Side-chain replacements in a minibinder directed at a bacterial acyl-CoA thioesterase

The target was an acyl-CoA thioesterase from Eubacteriales, possibly a single domain of it, with the sequence: MSQMRNDCVFFCPIRVRYGEVDQQGVVYNGNYVVYTDVAFEEFLRSKGYPYRKLVNEYASEVCHKKATFEYISSAFEGDMLEVGVRVVKVGNRSFTLGFEIYRQGEEDPLVTSEIVYVGYDTQKRSSRPITELMRKLLGA

The starting design was a minibinder of 77 residues: GPPPGTFDVRVIVPVIIRPGRPKRQRVTMEVIPDPDRPDAAMTTGDLVEIIDALPLDRLRAEATGPDGHRFEWWIPL

Here is the predicted structure of the unmutated complex.
């Protein structure tokens, strides 16, 4: 556990909003998937490549092959979250990112995730190799 | 050949019981390999829909014994 924060290459701040919570003010578990999307997009943006640009200009669209989420404790409306991004591995047609979601000021994560992404062409509905640009952005 | 448009997703929910520790829930969603659908992949929306539809409180209530249980489904997408 203690090594995972040190392995993150990027942290994305996200404020929990009322539309993301249930009647008890607890974030719906599915919304953590969206938080990983936001963090991944902001990571790429921080390197100068908003995801839409990568899709439209660089054939770097991705989809999900596998996703694991571990829900450790709840986030609540108004919490400030820090979503850490970790690069686990980069393969030929796929890469794996880890995500560690912390409430600001806390050392232990609320939620962790590991997601296998695959290079994808939505028009052809087919997978394809990870682009050299994406490899560079991921530090491979 | 088989009709286009669907592929199966394996969903795994282990029950993790740790005395004196916060309860944890793990959900794994994985495209099941299919030679007829080698390029099947999930969107963010697919993942959200699967997670939000899971009856996690009921699954915990259905688990028995300290050895843990592993709930598994195949969901067509």
């Amino acid at each position: 556990m203690s090594q995972m924060r040190n392995d993150c290459v990027f942290f994305c701040p996200i404020r929990v909003r009322y539309g993301e919570v249930d009647q008890q003010g607890v974030v719906y578990n599915g919304n953590y998937v969206v938080y990983t999307d936001v963090a991944f997009e902001e990571f790429l943006r921080s390197k100068g490549y908003p995801y839409r640009k990568l899709v439209n200009e660089y054939a770097s669209e991705v989809c999900h092959k596998k996703a694991t989420f571990e829900y450790i404790s709840s986030a609540f409306e108004g919490d400030m979250l820090e979503v850490g991004v970790r690069v686990v591995k980069v393969g030929n047609r796929s890469f794996t990112l880890g995500f560690e979601i912390y409430r600001q000021g806390e050392e232990d994560p609320l939620v962790t995730s590991e997601i296998v992404y695959v290079g994808y062409d939505t028009q052809k509905r087919s997978s394809r190799p990870i682009t050299e640009l994406m490899r560079k952005l991921l530090g491979a | 050949g088989p009709p286009p448009g669907t592929f199966d997703v394996r969903v795994i929910v282990p029950v993790i019981i740790r005395p004196g520790r916060p309860k944890r829930q793990r959900v794994t969603m994985e495209v099941i390999p299919d030679p007829d659908r080698p390029d099947a992949a999930m969107t963010t929306g697919d993942l959200v829909e699967i997670i939000d539809a899971l009856p996690l409180d009921r699954l915990r209530a259905e688990a028995t014994g300290p050895d843990g249980h592993r709930f598994e489904w195949w969901i067509p997408l």

The site centred on a target strand running from Cys63 to Tyr71. Beside it lay a helical surface formed by Asn29, Gly30, Val33, Val34 and Asp37, and near one end lay Tyr120, Arg125, Ser126 and Ser127. The binder paired its second strand with the target strand through backbone hydrogen bonds, rested its first helix on the helical surface, and reached towards Ser127 with the intervening loop.

All structures and binding outcomes described here were computed predictions, not measurements. At each step, a script made replacements in the best design so far, termed the baseline, and the variant was compared with it.

The first step, K23M+Q25F+R26K, increased predicted affinity. On the binder's second strand, Phe25 retained the backbone hydrogen bond and side-chain contact that glutamine had made with target Tyr71, but offered an aromatic ring, plausibly a better partner for tyrosine. Lys26 lay against target Thr68 and Glu70 without the salt bridge that arginine had formed to Glu70. Met23, in the preceding loop, only grazed Tyr71, and binder Met29 gained contact with target Ala67. The contributions could not be separated, and all three replacements entered the baseline.

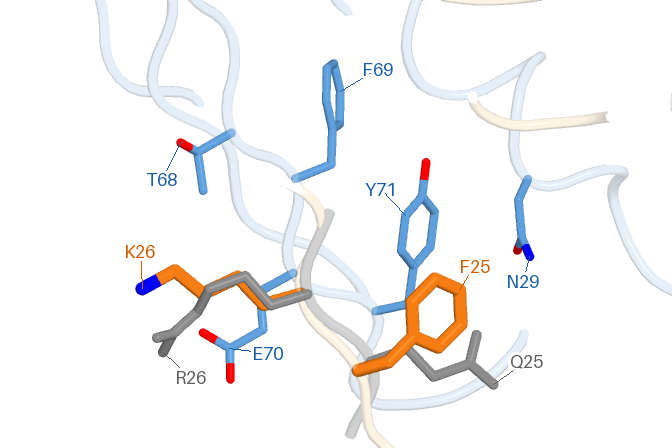
Q25F and R26K beside target Thr68, Phe69, Glu70 and Tyr71, with old side chains in gray, new ones in orange and target residues in blue. These views use one predicted model apiece and draw its polar contacts as dashes; a bond that most other predictions lack is treated as absent in the text.

In the second step, R37N+W74R had a positive predicted effect. Arg37, in a binder loop, had stood close to target Arg125, whereas the neutral asparagine made no lasting contact. Relief of repulsion between like charges was a reasonable explanation, although W74R, on the third strand and away from the target, might also have contributed. Binder Thr28 ceased to lie against target Lys66. Both replacements were carried forward.

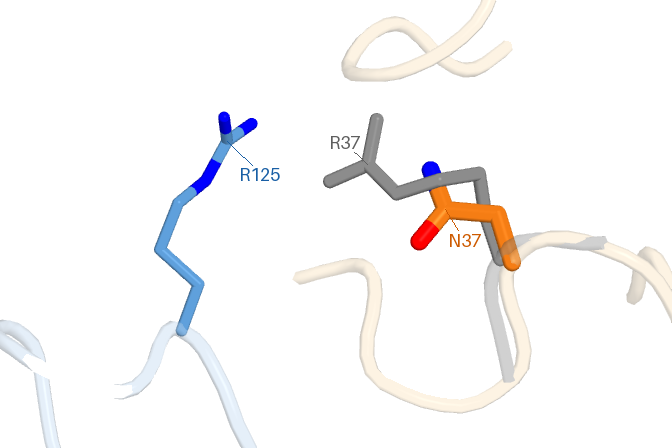
R37N and target Arg125.

With W73F+L77Q, the third step, predicted affinity decreased. Both positions belonged to the binder's third strand and had made no stable target contact, and Gln77 only brushed target Tyr120 and Arg125. Binder Val27 gained contact with target Tyr71, but Phe25 lost its side-chain contact there and Ile51 parted from target Phe69. Altered packing within the binder may have shifted these residues. The baseline was retained.

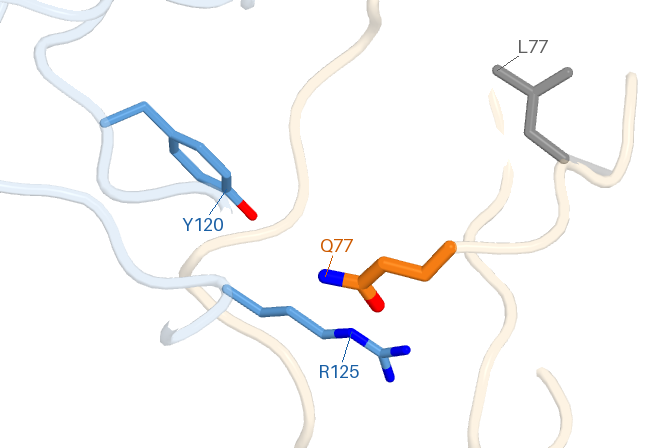
L77Q near target Tyr120 and Arg125, with the old binder laid onto the new pose.

The fourth step, F25M+L77Q, lowered predicted affinity sharply. Gln77 now formed a hydrogen bond to target Arg125, and Met25 kept both kinds of contact with target Tyr71. However, the baseline's hydrogen bond from binder Arg18 to the backbone of target Ile72 disappeared. A flexible methionine may have supported this end of the interface less well than a rigid ring, and the added polar contact evidently did not compensate.

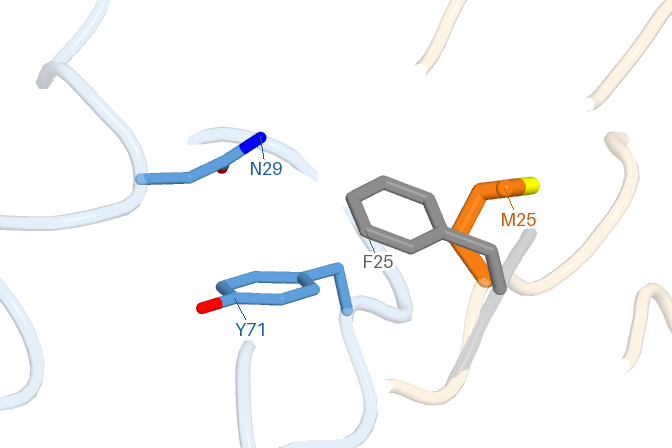
F25M with target Asn29 and Tyr71.

F25M+T44V, the fifth step, had a strongly negative predicted effect. Thr44, on the binder's first helix, had hydrogen-bonded to target Asp37. Valine was similar in size and still touched the aspartate, but had no hydroxyl to offer its carboxylate. Met25 kept only the backbone bond to target Tyr71, and the binder's Arg18 bond was again absent. New contacts from binder Val27 to Tyr71 and from Thr28 to target Lys66 did not offset these losses.

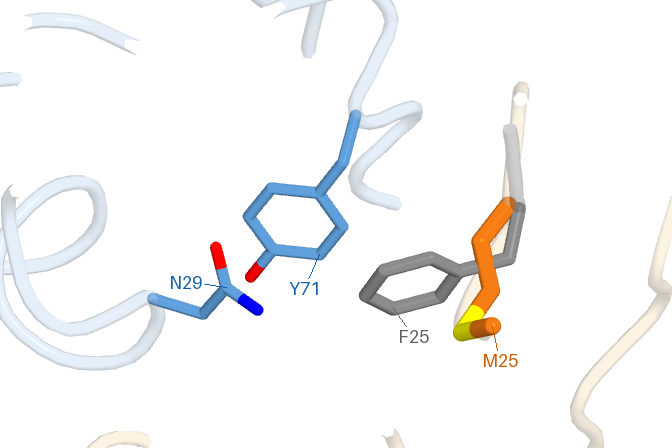
F25M beside target Asn29 and Tyr71.

The sixth step, F25M+T44V+R58E, produced a large decrease in predicted affinity. Position 58, on the binder's second helix, did not engage the target with either charge. Here Met25 did lie against target Tyr71, yet the hydrogen bonds to target Asp37 and Ile72 were both missing, which suggested that contact with the tyrosine was not sufficient.

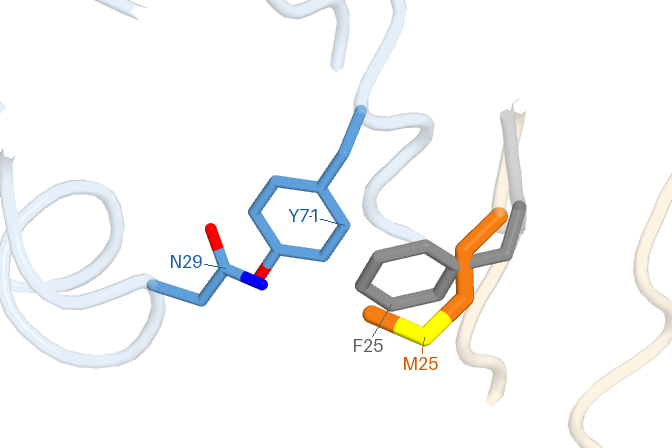
The F25M replacement and target residues Asn29 and Tyr71.

Predicted affinity fell steeply in the seventh step, F25Y+T44S+L47S. The variant could not be placed reliably on the target, so its contacts were unknown. Tyrosine preserved the ring at binder position 25 and serine the hydroxyl at 44. L47S was chemically the most drastic change, since the binder's Leu47 had rested against target Val33, His64 and Ala67, a surface that a small polar side chain would cover poorly. Its responsibility remained an inference.

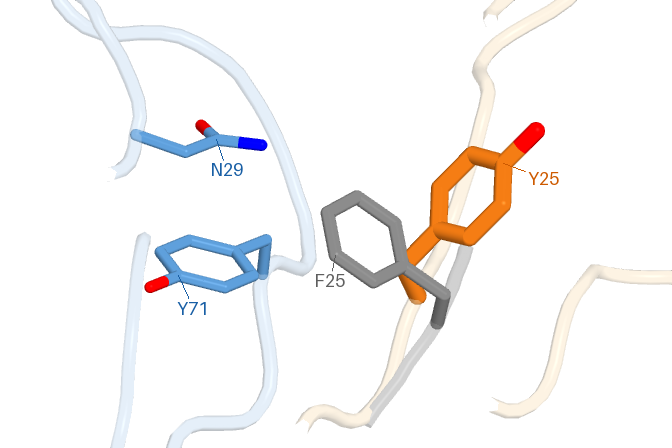
F25Y with target Asn29 and Tyr71.

For the eighth step, T44V+L77Q, the predicted effect was markedly negative. Val44 again touched target Asp37 without a hydrogen bond, and Gln77 found no lasting partner. Binder Val27 gained contact with target Tyr71, while Ile51 lost target Phe69 and Arg18 lost target Ile72. Phe25 was still present, so the Arg18 bond did not depend on that position alone. The result was consistent with a need for the Thr44 hydroxyl, although L77Q had also appeared in other unfavorable variants.

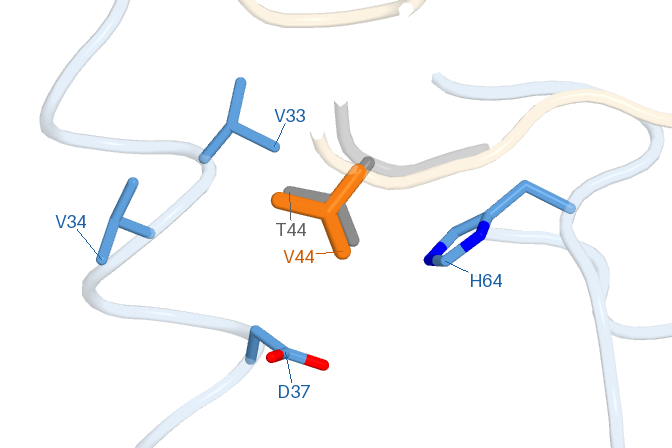
T44V among target Val33, Val34, Asp37 and His64.

The ninth step, F25M+R58E, reduced predicted affinity substantially. Met25 held the backbone bond to target Tyr71 but not the side-chain contact, and binder Arg18 no longer bonded to target Ile72. Because Thr44 was intact and Glu58 lay off the interface, removal of the ring was the more direct explanation, though an indirect effect of the charge reversal was possible.

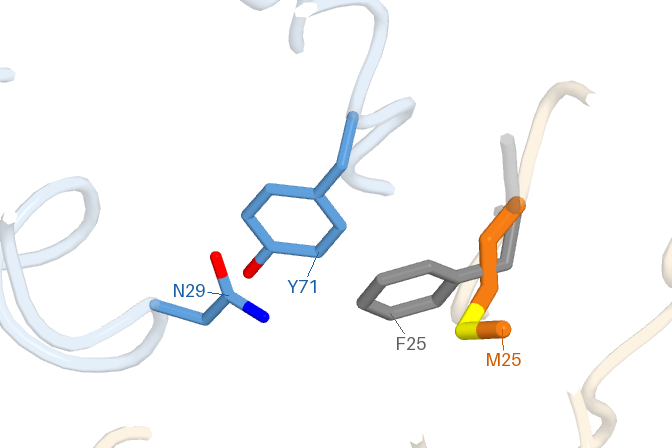
F25M near target Asn29 and Tyr71.

In the tenth step, F25M+G65E, the predicted effect was negative. Binder position 65 lay in a loop and made no sustained target contact as glycine or glutamate. The side chain at 25 again left target Tyr71, which binder Val27 now touched, and the Arg18 bond was lost. The contacts did not explain why the decrease was smaller than in the preceding step.

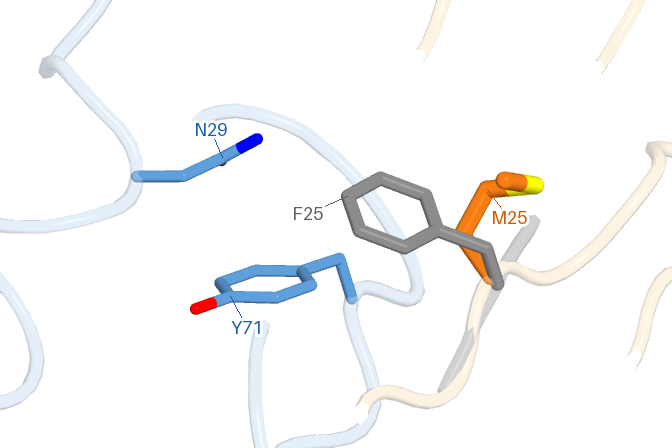
Target Asn29 and Tyr71 alongside the F25M replacement.

F25M+H69S+E72I, the eleventh step, decreased predicted affinity. Binder positions 69 and 72, on the third strand, stayed clear of the target before and after. The Arg18 bond survived, leaving the loss of side-chain contact between position 25 and target Tyr71 as the only evident change at the interface. This pointed to a contribution from the phenylalanine itself.

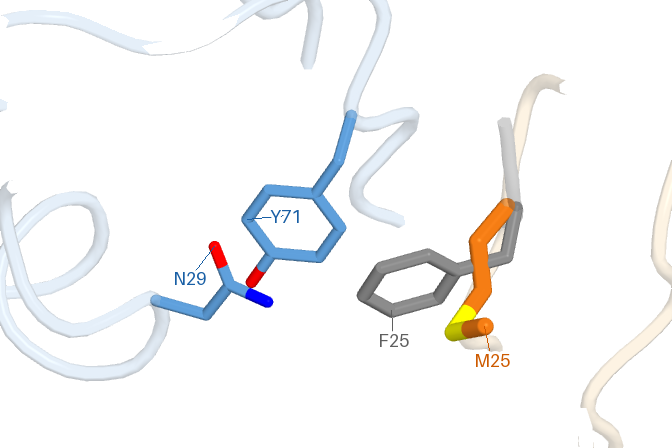
F25M shown with target Asn29 and Tyr71.

The twelfth step, V27L+L47R+I51R, was strongly negative in its predicted effect, and no dependable binding arrangement emerged. On the binder helix, Leu47 had covered target Val33, His64 and Ala67, and Ile51 had met Asn29, Gly30 and Phe69. Long, charged arginines would probably be difficult to bury against this largely nonpolar surface. The effect of enlarging binder Val27, whose backbone had paired with Phe69, could not be distinguished.

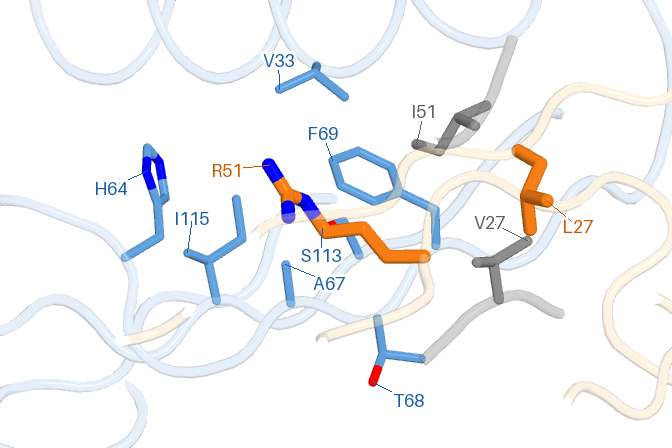
I51R and V27L near target Val33, His64, Ala67 and Phe69, with the variant laid onto the earlier design's pose.

I12T+F25M, the thirteenth step, brought a large drop in predicted affinity. Met25 lacked side-chain contact with target Tyr71, binder Val27 touched that residue instead, and the Arg18 bond was lost. Position 12, on the binder's first strand, did not engage the target, although a polar threonine there might have disturbed the fold. Methionine at 25 had been unfavorable with every partner tried, but was never tested alone.

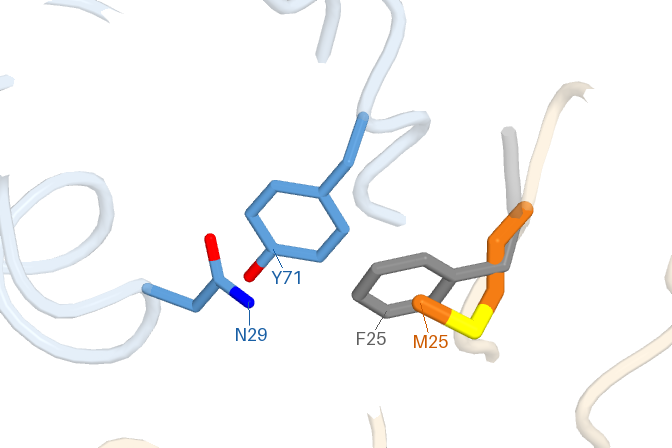
F25M next to target Asn29 and Tyr71.

In the fourteenth step, M29Y+M42S+T44H, predicted affinity decreased greatly, and the binder's position became uncertain. All three original residues had been at the interface: Met29 against target Ala67 and Phe69, Met42 against His64 and Lys65, and Thr44 bonded to Asp37. Tyrosine and histidine may have been too bulky for their places, while serine would have removed most of the Met42 contact surface.

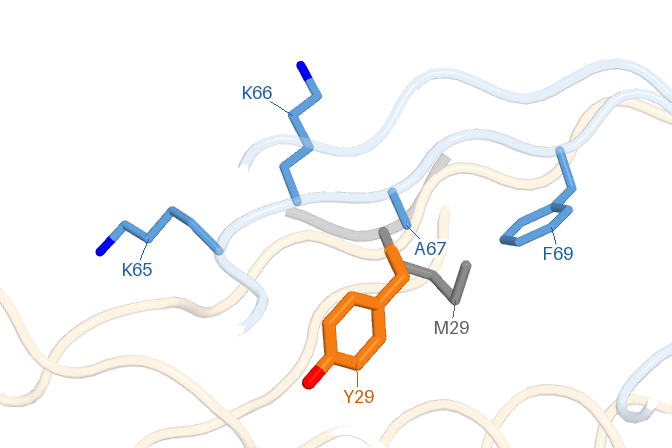
M29Y with target Lys65, Lys66, Ala67 and Phe69.

The fifteenth step, R21E+F25Q+K26R, had a negative predicted effect. It restored the starting residues at binder positions 25 and 26, while loop position 21 remained off the target. Arg26 recovered its salt bridge to target Glu70, and binder Arg24, Val27 and Thr28 gained contacts with Glu70, Tyr71 and Lys66, respectively. However, Gln25 met Tyr71 only through the backbone, and the Arg18 bond vanished. The ring thus seemed more valuable than the salt bridge, although Glu21 might also have been repelled by nearby acidic groups.

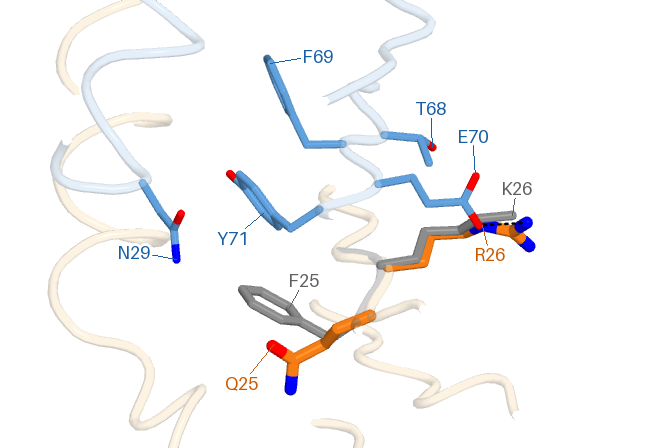
F25Q and K26R beside target Thr68, Phe69, Glu70 and Tyr71.

With K26E+T44H+L56H, the sixteenth step, predicted affinity declined severely and no trustworthy complex was obtained. Glutamate at binder position 26 would have faced the like charge of target Glu70, and histidine at 44 might have crowded the space where threonine bonded to target Asp37. Leu56, on the binder's second helix, had only skimmed target Asn29. Any of these changes could have contributed.

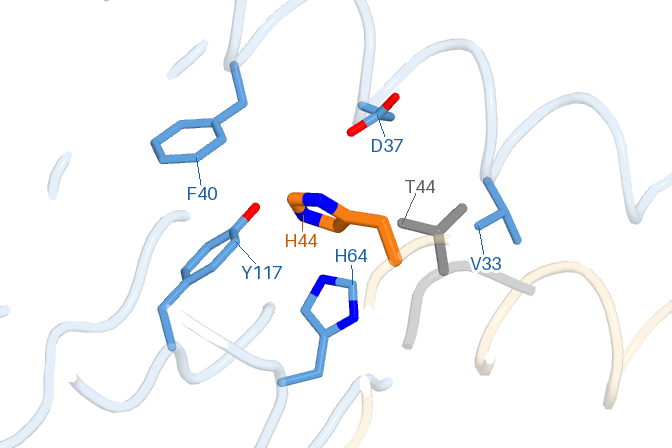
T44H among target Val33, Asp37, Phe40, His64 and Tyr117.

The seventeenth step, V27I+I51V, lowered predicted affinity. Binder Ile27 preserved the backbone bond to target Phe69 and added contact with Tyr71. The shorter Val51 still touched target Asn29 and Gly30 but no longer reached Phe69. The extra carbon therefore appeared more useful on the helix than on the strand, though neither replacement was isolated.

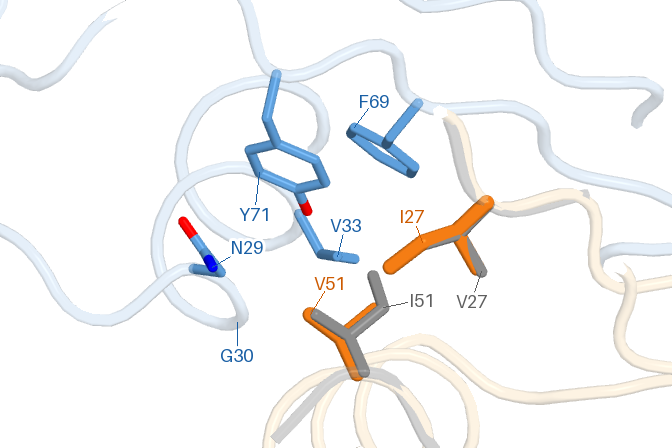
I51V and V27I with target Asn29, Gly30, Val33, Phe69 and Tyr71.

R18L+V27N+D39E, the eighteenth step, had a heavily negative predicted effect and left the binding geometry unresolved. Leucine could not reproduce the side-chain hydrogen bonding of binder Arg18, which had reached target Ile72, and asparagine introduced a polar group at strand position 27, opposite target Phe69. Binder Asp39 had bonded to target Tyr120 and Ser127 while lying against Ser126, a close fit that the longer glutamate may have upset.

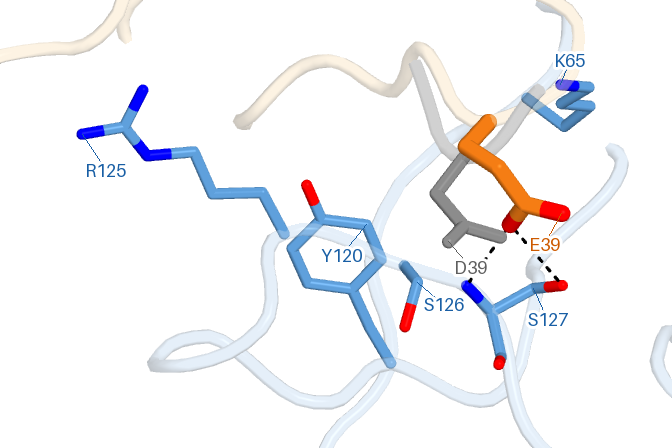
D39E with target Lys65, Tyr120, Arg125, Ser126 and Ser127.

The best design overall was the baseline from the second step, carrying K23M+Q25F+R26K+R37N+W74R. Its interface was modelled with confidence, and its predicted affinity was far greater than that of the starting design. Its sequence was: GPPPGTFDVRVIVPVIIRPGRPMRFKVTMEVIPDPDNPDAAMTTGDLVEIIDALPLDRLRAEATGPDGHRFEWRIPL

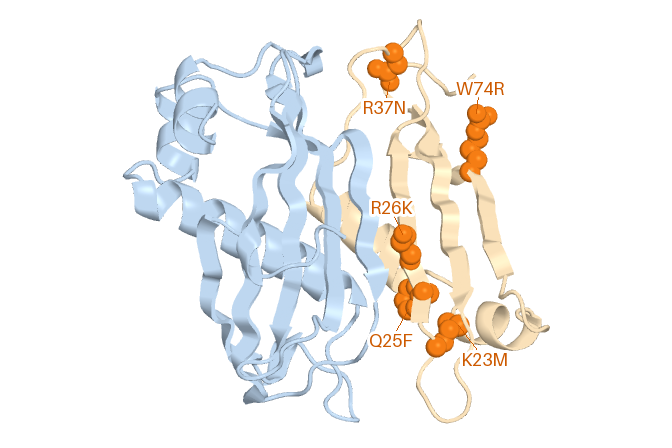
The final complex, with the target in pale blue, the binder in pale orange and side chains that differ from the start as orange spheres.

Taken together, the predictions favored a binder that paired its backbone with the target strand from His64 to Tyr71, through binder positions 25, 27, 29, 31 and 42. Along this edge they favored phenylalanine at 25 against target Tyr71, basic residues at 24 and 26 near Glu70, and Arg18 reaching the Ile72 backbone. The helix was best served by Thr44, offering a hydroxyl to target Asp37, and by nonpolar Leu47, Val48 and Ile51 over Gly30, Val33, Ala67 and Phe69. Methionines at 29 and 42, Asp39 against target Ser127 and a neutral residue at 37 near Arg125 completed the preferred arrangement.

The predictions disfavored methionine or glutamine at binder position 25, an acid at 26, valine or histidine at 44, polar or charged residues at 47, and a shorter or charged side chain at 51. Because every step combined replacements, these preferences were inferences, best supported at positions 25 and 44, where the same pattern recurred in different combinations.